Student: The target is a bacterial coiled coil domain-containing protein: MSTKEAYKQKIEAEIELAQAKLAELRAEAKSSAADTRIKYDKQIGELEQKVDTAKAKMGELAEASEDAWEDLKDSAEDAWDSLSSAVRDAAAKLKDKFKG

The starting antibody Fv is: VH: QVQLLESGGGLVQPGRSLRLSCAASGFTLSNQRMHWVRQPPGKGLEWVSGSNGKTGRTVYADSVKGRFTISRDSAKNSLHLQMNSLRVEDTALYYCAKLTVRRSRGGIGSEYFDIWGQGTMVTVSS VL: AIRMTQSPSSLSASVGDRVTITCRASQSVVDLLNWYQQKPGKAPNLLIYAASNLQSGVPSRFSGSGSGTDFTLTISSLQPEDFATYYCQQYFFRPYTFGGGTKVEIK

Backbone model:
Amino acid sequence: MSTKEAYKQKIEAEIELAQAKLAELRAEAKSSAADTRIKYDKQIGELEQKVDTAKAKMGELAEASEDAWEDLKDSAEDAWDSLSSAVRDAAAKLKDKFKG
Amino acid sequence: QVQLLESGGGLVQPGRSLRLSCAASGFTLSNQRMHWVRQPPGKGLEWVSGSNGKTGRTVYADSVKGRFTISRDSAKNSLHLQMNSLRVEDTALYYCAKLTVRRSRGGIGSEYFDIWGQGTMVTVSS
Amino acid sequence: AIRMTQSPSSLSASVGDRVTITCRASQSVVDLLNWYQQKPGKAPNLLIYAASNLQSGVPSRFSGSGSGTDFTLTISSLQPEDFATYYCQQYFFRPYTFGGGTKVEIK
Repeated sequence: MSTKEAYKQKIEAEIELAQAKLAELRAEAKSSAADTRIKYDKQIGELEQKVDTAKAKMGELAEASEDAWEDLKDSAEDAWDSLSSAVRDAAAKLKDKFKG
Repeated sequence: QVQLLESGGGLVQPGRSLRLSCAASGFTLSNQRMHWVRQPPGKGLEWVSGSNGKTGRTVYADSVKGRFTISRDSAKNSLHLQMNSLRVEDTALYYCAKLTVRRSRGGIGSEYFDIWGQGTMVTVSS
Repeated sequence: AIRMTQSPSSLSASVGDRVTITCRASQSVVDLLNWYQQKPGKAPNLLIYAASNLQSGVPSRFSGSGSGTDFTLTISSLQPEDFATYYCQQYFFRPYTFGGGTKVEIK
């Protein structure tokens, strides 16, 4: 398996974890009162945006030339770190049910 | 010829600050990937922070994020590490290192630390 | 973070012995793995890059192999100057992580 293929598989797995968290947020939003639903909807929008950014960076990295690959990898890892942080934040919000 | 020389280490109490410097000679830091790697006495190596001179990007290990700041001084051709809120577990020999990207087959470059300084010792103790 | 586990943590061997050091990653790092040698009081020195490529100036008795999660560093005929600690290091995914080290002592 090539390095690019292995990197793609790892990032696809990270995105899948984020999408599972999105599904949990959406379910909680549907069962929540209006004020709490607004908070879930904001979290969902933020996580969706970071998922989209991570997917775009994965696509750019997959098409990258040899000259650009290392710099694009750094930029992509920034996007994936941001996604990872958003997933952790979402998990914390779900645990607390937006209590405070 | 090509050298990195760290300085600024010392003995400090927990909660205090230190600023490490790394002077480069024989090459210009401005476009290089420069890092700090530390080694507690008798222990292994731990990556601390990195700076990409081409992009301006900085990155940090979770253990130091929010407390340490990596920076550069292009006029002095030097790399710096501002270490705030120091803890006993920050006690280590701090190396400045250059990360080199080498092209290999398949188009993906290899990355490794090929130029290291001698290290500067930081001891955090009450 | 990708955890790197080295074994053994230390070993003692005679000059001329074949020495094998292993490094295991908690997840695949493909072949994006380096080996460093560190002699007492000195900074680390690169030996092997990308799992199996010998750095310029490194004696041919050093070799690396493996991919995925399991890697080995081999010294085919141990020499007195090989007394050192050896570290693996992955660069597949941030943060960069090192193994805990293997100290090689000469009998």

The structures and binding effects here are a model's predictions, not measurements.

Numbering each chain sequentially, what comes of asparagine in place of heavy-chain Gly107 and tyrosine in place of light-chain Phe92?

Tutor: Predicted binding is much weaker. Gly107 only grazes target Glu66, while Phe92 rests against target Ala6, Tyr7 and Lys10. An added hydroxyl may suit that patch poorly, but the design has no reliable bound structure to examine.

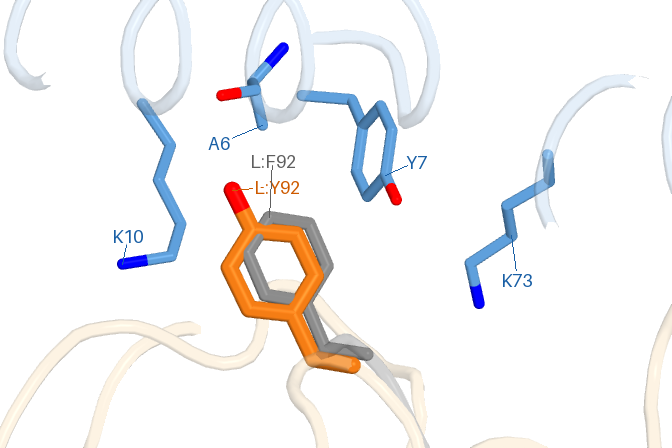
Tyrosine (orange) in place of light-chain Phe92 (gray), overlaid on the earlier pose beside target Ala6, Tyr7, Lys10 and Lys73 (blue). These views use one predicted model apiece and draw its polar contacts as dashes; the text follows the consensus of the predictions, so the two can differ.

Student: What about serine in place of heavy-chain Arg103 and arginine in place of light-chain Phe93?

Tutor: The predicted effect is negative. Serine cannot keep Arg103's salt bridge to target Asp67, and arginine brings charge where Phe93 meets target Tyr7, Lys10, Glu77 and Trp80. Either could matter, though the new contacts are uncertain.

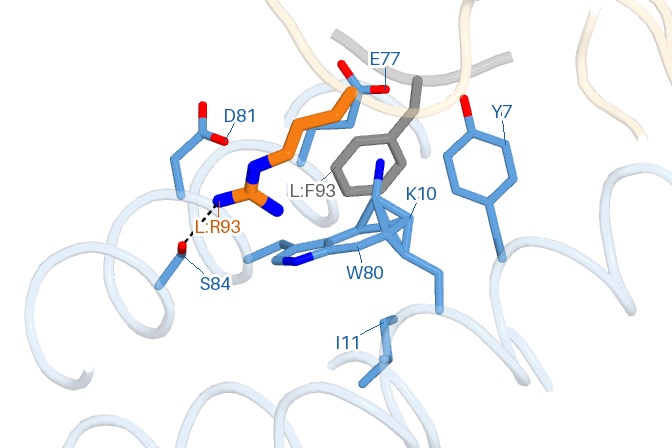
Arginine in place of light-chain Phe93, near target Tyr7, Lys10 and Trp80.

Student: And glutamine in place of light-chain Leu32, with methionine in place of light-chain Phe92?

Tutor: The modelled interaction gets much weaker, with no dependable docking. Leu32's contact with target Thr3 passes to a polar side chain, and the ring beside target Tyr7 becomes a flexible chain, so packing plausibly suffers.

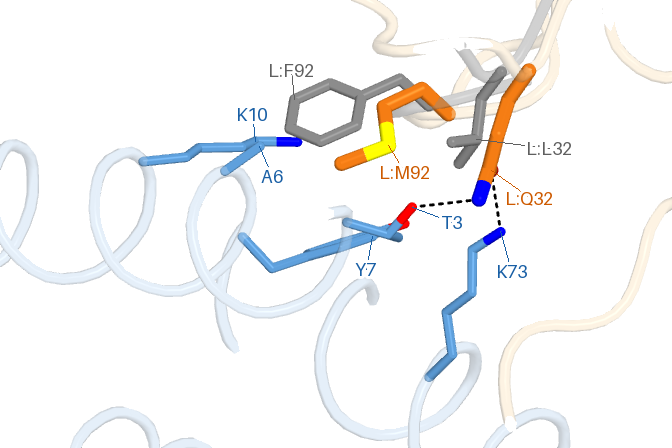
Glutamine and methionine in place of light-chain Leu32 and Phe92, near target Thr3 and Tyr7.

Student: How about proline in place of heavy-chain Arg103 and isoleucine in place of light-chain Phe93?

Tutor: Predicted binding is far weaker. Proline removes the charge facing target Asp67 and constrains the loop, while isoleucine puts a branched shape where a flat ring meets target Trp80. Without a trustworthy structure, the cause stays open.

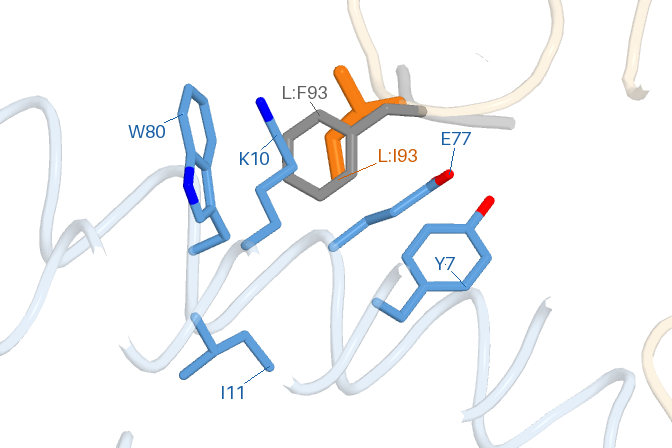
Isoleucine in place of light-chain Phe93, near target Tyr7, Lys10 and Trp80.

Student: What do tyrosine in place of heavy-chain Gly107 and valine in place of light-chain Phe92 do?

Tutor: Their predicted effect is strongly negative. Tyrosine may crowd the heavy-chain loop, and valine may be too short to cover target Tyr7, but the antibody's placement is too uncertain to tell.

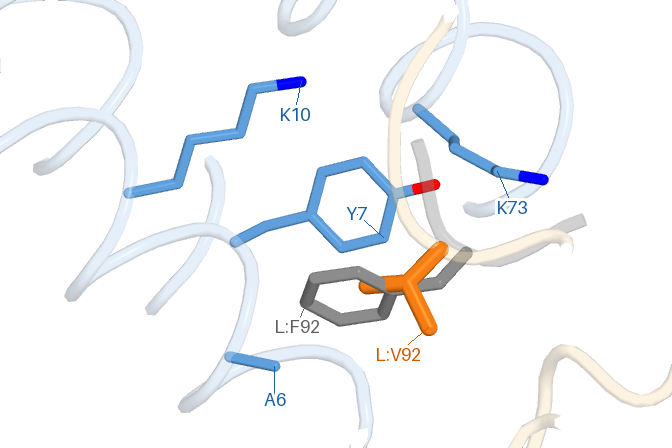
Valine in place of light-chain Phe92, near target Ala6, Tyr7 and Lys10.

Student: And glycine in place of heavy-chain Arg57, with lysine in place of light-chain Asp31?

Tutor: The modelled interaction gets weaker, and no clear binding arrangement emerges. Arg57 forms a salt bridge with target Asp78, which glycine cannot replace. Asp31 has no consistent contact, though reversing its charge could also contribute.

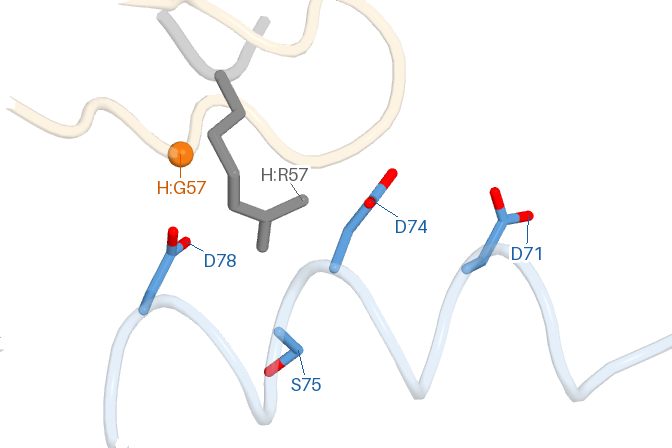
Glycine in place of heavy-chain Arg57, near target Asp74, Ser75 and Asp78.

Student: What about serine in place of heavy-chain Arg57 and aspartate in place of heavy-chain Gly109?

Tutor: Predicted binding is much weaker. Gly109's backbone hydrogen-bonds to target Glu70, so this design adds negative charge beside an acidic surface while removing a positive one. Repulsion is plausible, although the new geometry is unresolved.

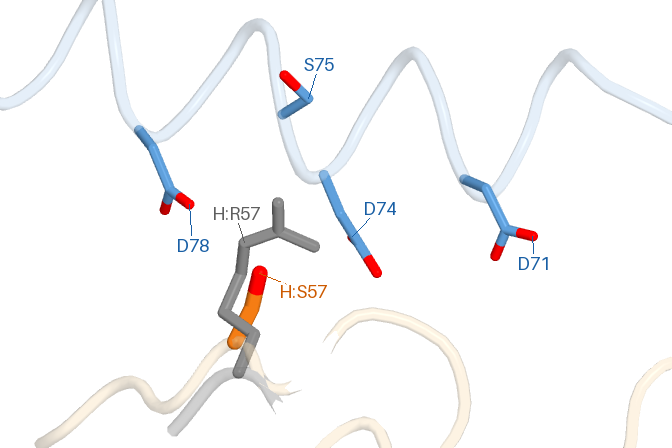
Serine in place of heavy-chain Arg57, overlaid on the earlier pose beside target Asp74 and Asp78.

Student: How do alanine in place of heavy-chain Val101 and glutamine in place of heavy-chain Glu111 fare?

Tutor: Predicted binding is stronger, and this becomes the baseline for further edits. Alanine keeps valine's contact with target Glu70. Glutamine, like glutamate, only brushes target Glu70 and Lys73, but being neutral may ease repulsion. Elsewhere, light-chain Tyr96 gains a hydrogen bond to target Lys73, and heavy-chain Arg103 loses one to target Glu66. Neither edit can be credited alone.

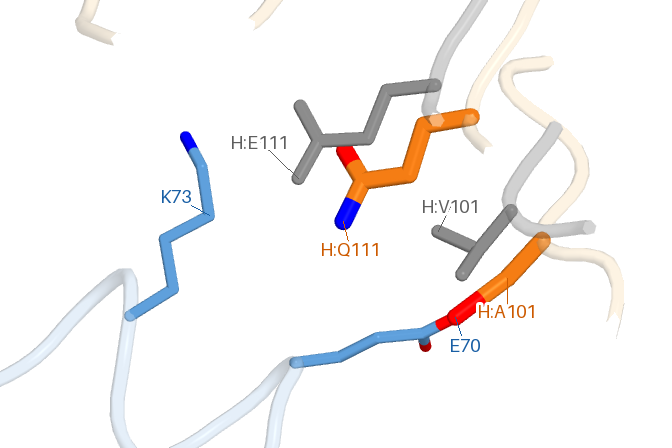
Alanine and glutamine in place of heavy-chain Val101 and Glu111, near target Glu70 and Lys73.

Student: And glutamine in place of light-chain Val30, with asparagine in place of light-chain Arg94?

Tutor: The predicted effect is strongly negative, leaving no reliable complex. Val30 hardly reaches the target, whereas Arg94 forms salt bridges with target Glu77, Asp78 and Asp81. Losing that charge is the likelier explanation, though it is not isolated.

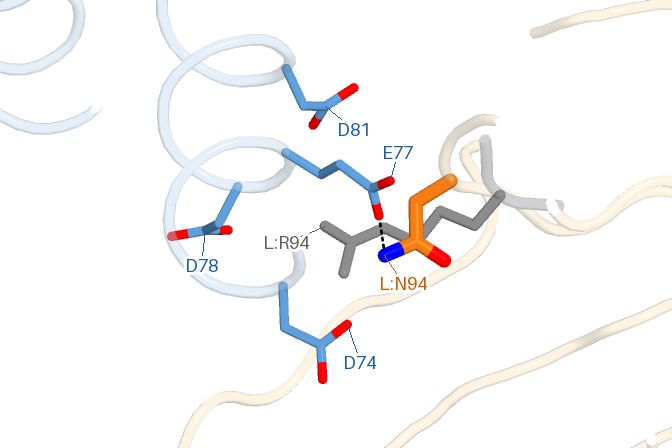
Asparagine in place of light-chain Arg94, near target Glu77, Asp78 and Asp81.

Student: What does glycine in place of heavy-chain Lys54 do?

Tutor: Predicted binding is about the same, so the baseline stays. Lys54 pairs with target Asp71 in the starting design but has no steady contact in this baseline, and neither does glycine.

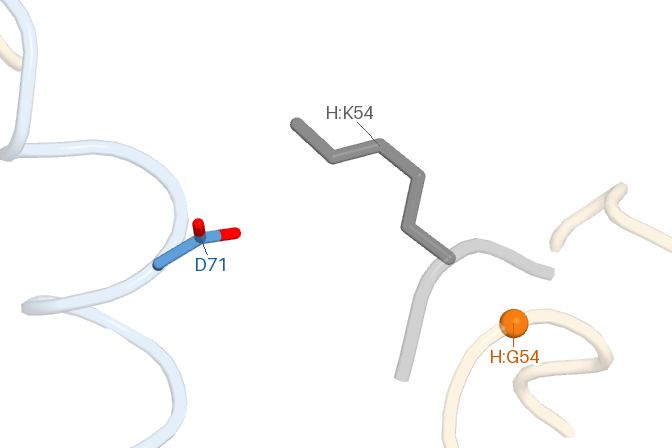
Glycine in place of heavy-chain Lys54, near target Asp71.

Student: What about asparagine in place of light-chain Tyr91 and isoleucine in place of light-chain Phe92?

Tutor: The modelled interaction gets stronger, and both edits join the baseline. Asn91 keeps the backbone hydrogen bond to target Lys73. Ile92 keeps the packing and backbone bond with target Tyr7 but gives up target Ala6 and Lys73. Among other shifts, heavy-chain Arg103 regains its salt bridge to target Asp67. Neither ring seems essential, but the local contacts do not explain the gain.

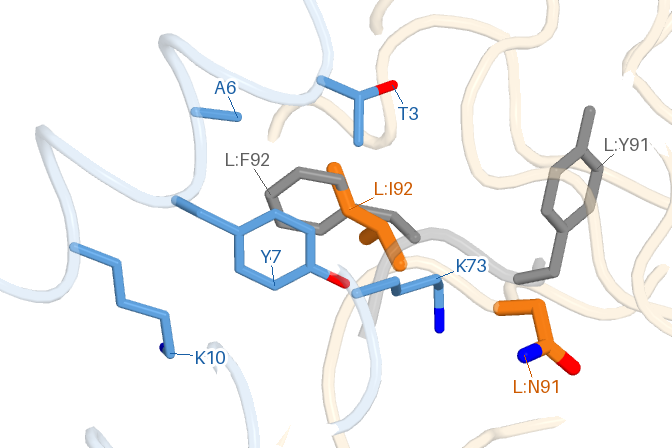
Asparagine and isoleucine in place of light-chain Tyr91 and Phe92, near target Tyr7 and Lys73.

Student: And phenylalanine in place of light-chain Ile92, with serine in place of light-chain Arg94?

Tutor: Predicted binding is weaker. Phenylalanine still lies against target Tyr7, but serine offers just a hydrogen bond to target Glu77 where arginine bridges the acidic cluster. Heavy-chain Arg57 picks up salt bridges to target Asp74 and Glu77, apparently without making up the loss.

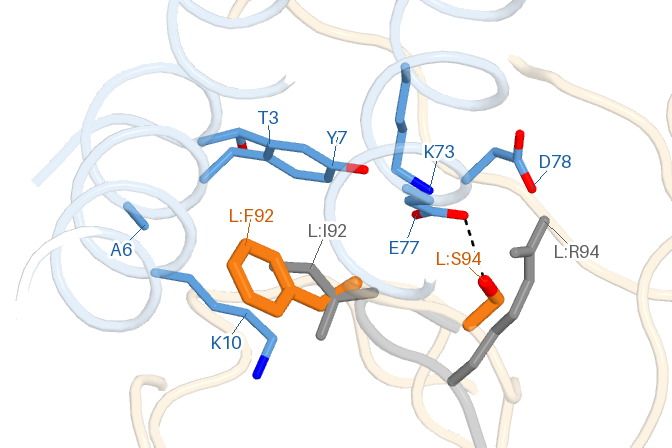
Phenylalanine and serine in place of light-chain Ile92 and Arg94, near target Tyr7, Glu77 and Asp78.

Student: How about asparagine in place of heavy-chain Arg57 and leucine in place of heavy-chain Arg103?

Tutor: The predicted effect is roughly neutral, and neither edit is kept. Asparagine trades the salt bridge with target Asp78 for a hydrogen bond. Leucine loses the bridge to target Asp67 but settles against target Glu70. These replacements may compensate.

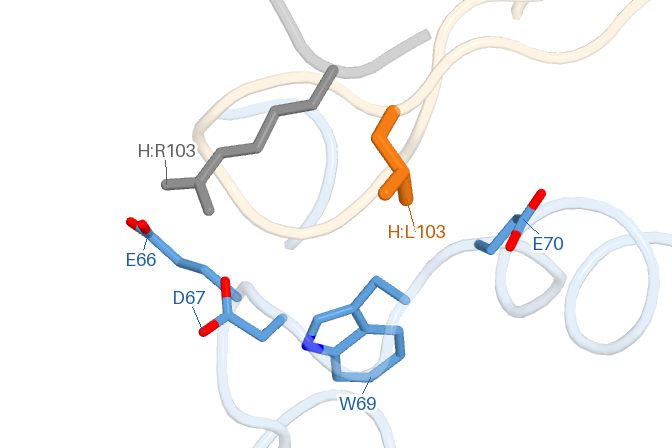
Leucine in place of heavy-chain Arg103, near target Glu66, Asp67 and Glu70.

Student: What comes of leucine in place of light-chain Phe93?

Tutor: The predicted effect is positive, and leucine enters the baseline. It keeps contact with target Tyr7 and Lys10 and reaches target Trp80 instead of Ala6, suggesting a better nonpolar fit. Isoleucine's earlier result may reflect its different branching or the accompanying proline. Farther away, heavy-chain Asp62 gains a salt bridge to target Arg88.

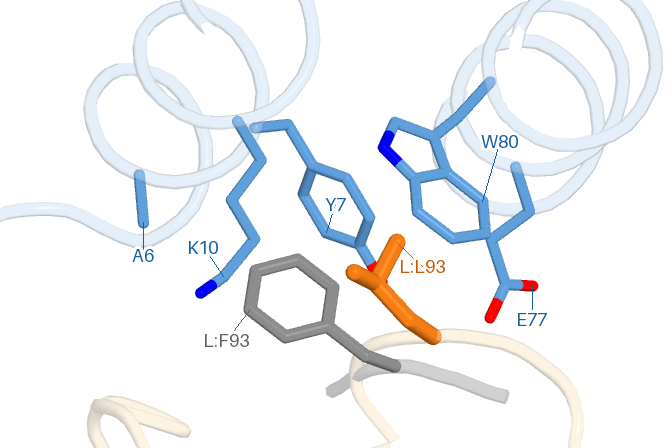
Leucine in place of light-chain Phe93, near target Tyr7, Lys10 and Trp80.

Student: And arginine in place of heavy-chain Gly109, with aspartate in place of light-chain Arg94?

Tutor: The modelled interaction gets far weaker, with no credible bound arrangement. Aspartate would face the target acids that Arg94 pairs with, probably repelling them. Arginine may also be too bulky where Gly109 skims target Trp69 and Lys73.

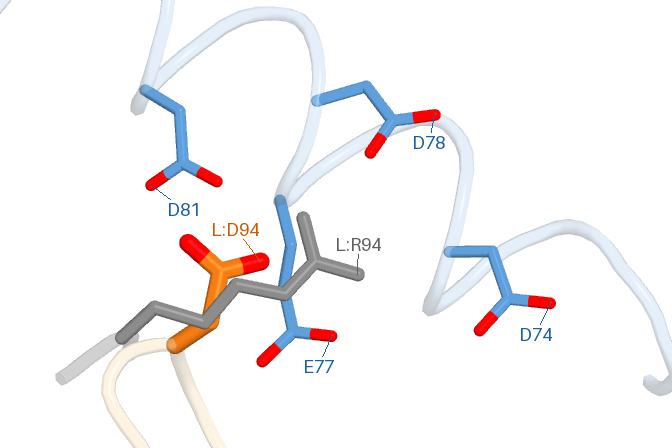
Aspartate in place of light-chain Arg94, overlaid on the earlier pose beside target Glu77, Asp78 and Asp81.

Student: What about phenylalanine in place of light-chain Ile92 on its own?

Tutor: Predicted binding is essentially unchanged, so isoleucine stays. Both residues lie against target Tyr7 and bond to it through the backbone, with phenylalanine touching target Ala6 rather than Lys10. This suggests that losing light-chain Arg94 is what hurts the earlier design pairing this edit with serine.

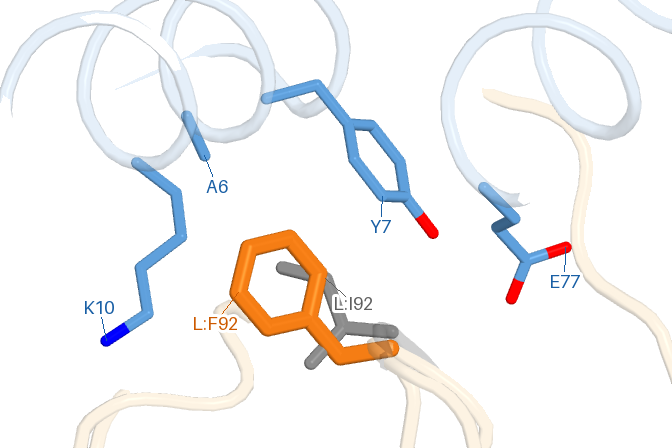
Phenylalanine in place of light-chain Ile92, near target Ala6, Tyr7 and Lys10.

Student: And serine in place of heavy-chain Gly109?

Tutor: Predicted binding is much weaker. Serine gains contact with target Glu70, but heavy-chain Arg33 loses its hydrogen bond to that residue's backbone. Heavy-chain Lys54 loses the salt bridge it makes to target Asp71 in this baseline, and heavy-chain Arg103 leaves target Trp69. The loop probably needs glycine's small size or flexibility, which also fits the aspartate and arginine designs.

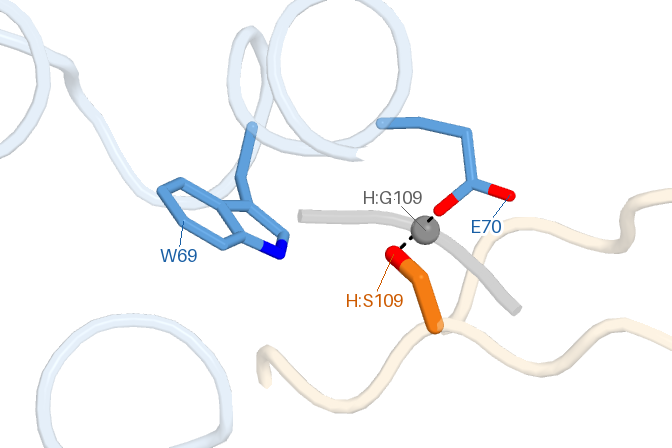
Serine in place of heavy-chain Gly109, near target Trp69 and Glu70.

Student: Which design is best overall?

Tutor: The one carrying heavy-chain Ala101 and Gln111 with light-chain Asn91, Ile92 and Leu93, whose predicted binding is much stronger than the starting design's: VH: QVQLLESGGGLVQPGRSLRLSCAASGFTLSNQRMHWVRQPPGKGLEWVSGSNGKTGRTVYADSVKGRFTISRDSAKNSLHLQMNSLRVEDTALYYCAKLTARRSRGGIGSQYFDIWGQGTMVTVSS VL: AIRMTQSPSSLSASVGDRVTITCRASQSVVDLLNWYQQKPGKAPNLLIYAASNLQSGVPSRFSGSGSGTDFTLTISSLQPEDFATYYCQQNILRPYTFGGGTKVEIK

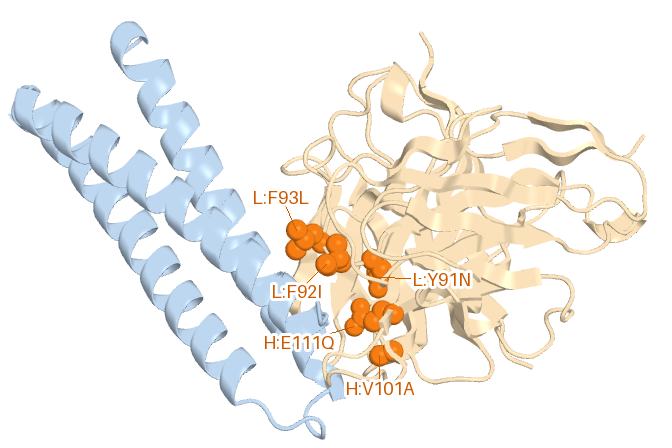
The final complex, with the target pale blue, the antibody pale orange and the changed side chains as orange spheres.

Student: What does this target want from a binder?

Tutor: The predictions favor positive and neutral polar groups along its acidic stretch from Glu70 to Asp81. Light-chain Arg94 is the clearest case, since every design replacing it is predicted to bind more weakly, though always alongside another edit. Heavy-chain Arg33, Lys54 and Arg57 add salt bridges, the latter two appearing replaceable in some settings. Heavy-chain Asn52 and Gln111 hydrogen-bond to target Asp74.

Around target Thr3, Tyr7, Lys10 and Trp80, they favor nonpolar packing: leucine at light-chain 93, isoleucine or phenylalanine at light-chain 92, and support from light-chain Leu32 and heavy-chain Ile108. They also favor keeping glycine at heavy-chain 109 and, on the less certain evidence of paired edits, avoiding new acids opposite the acidic stretch or polar replacements in the nonpolar patch.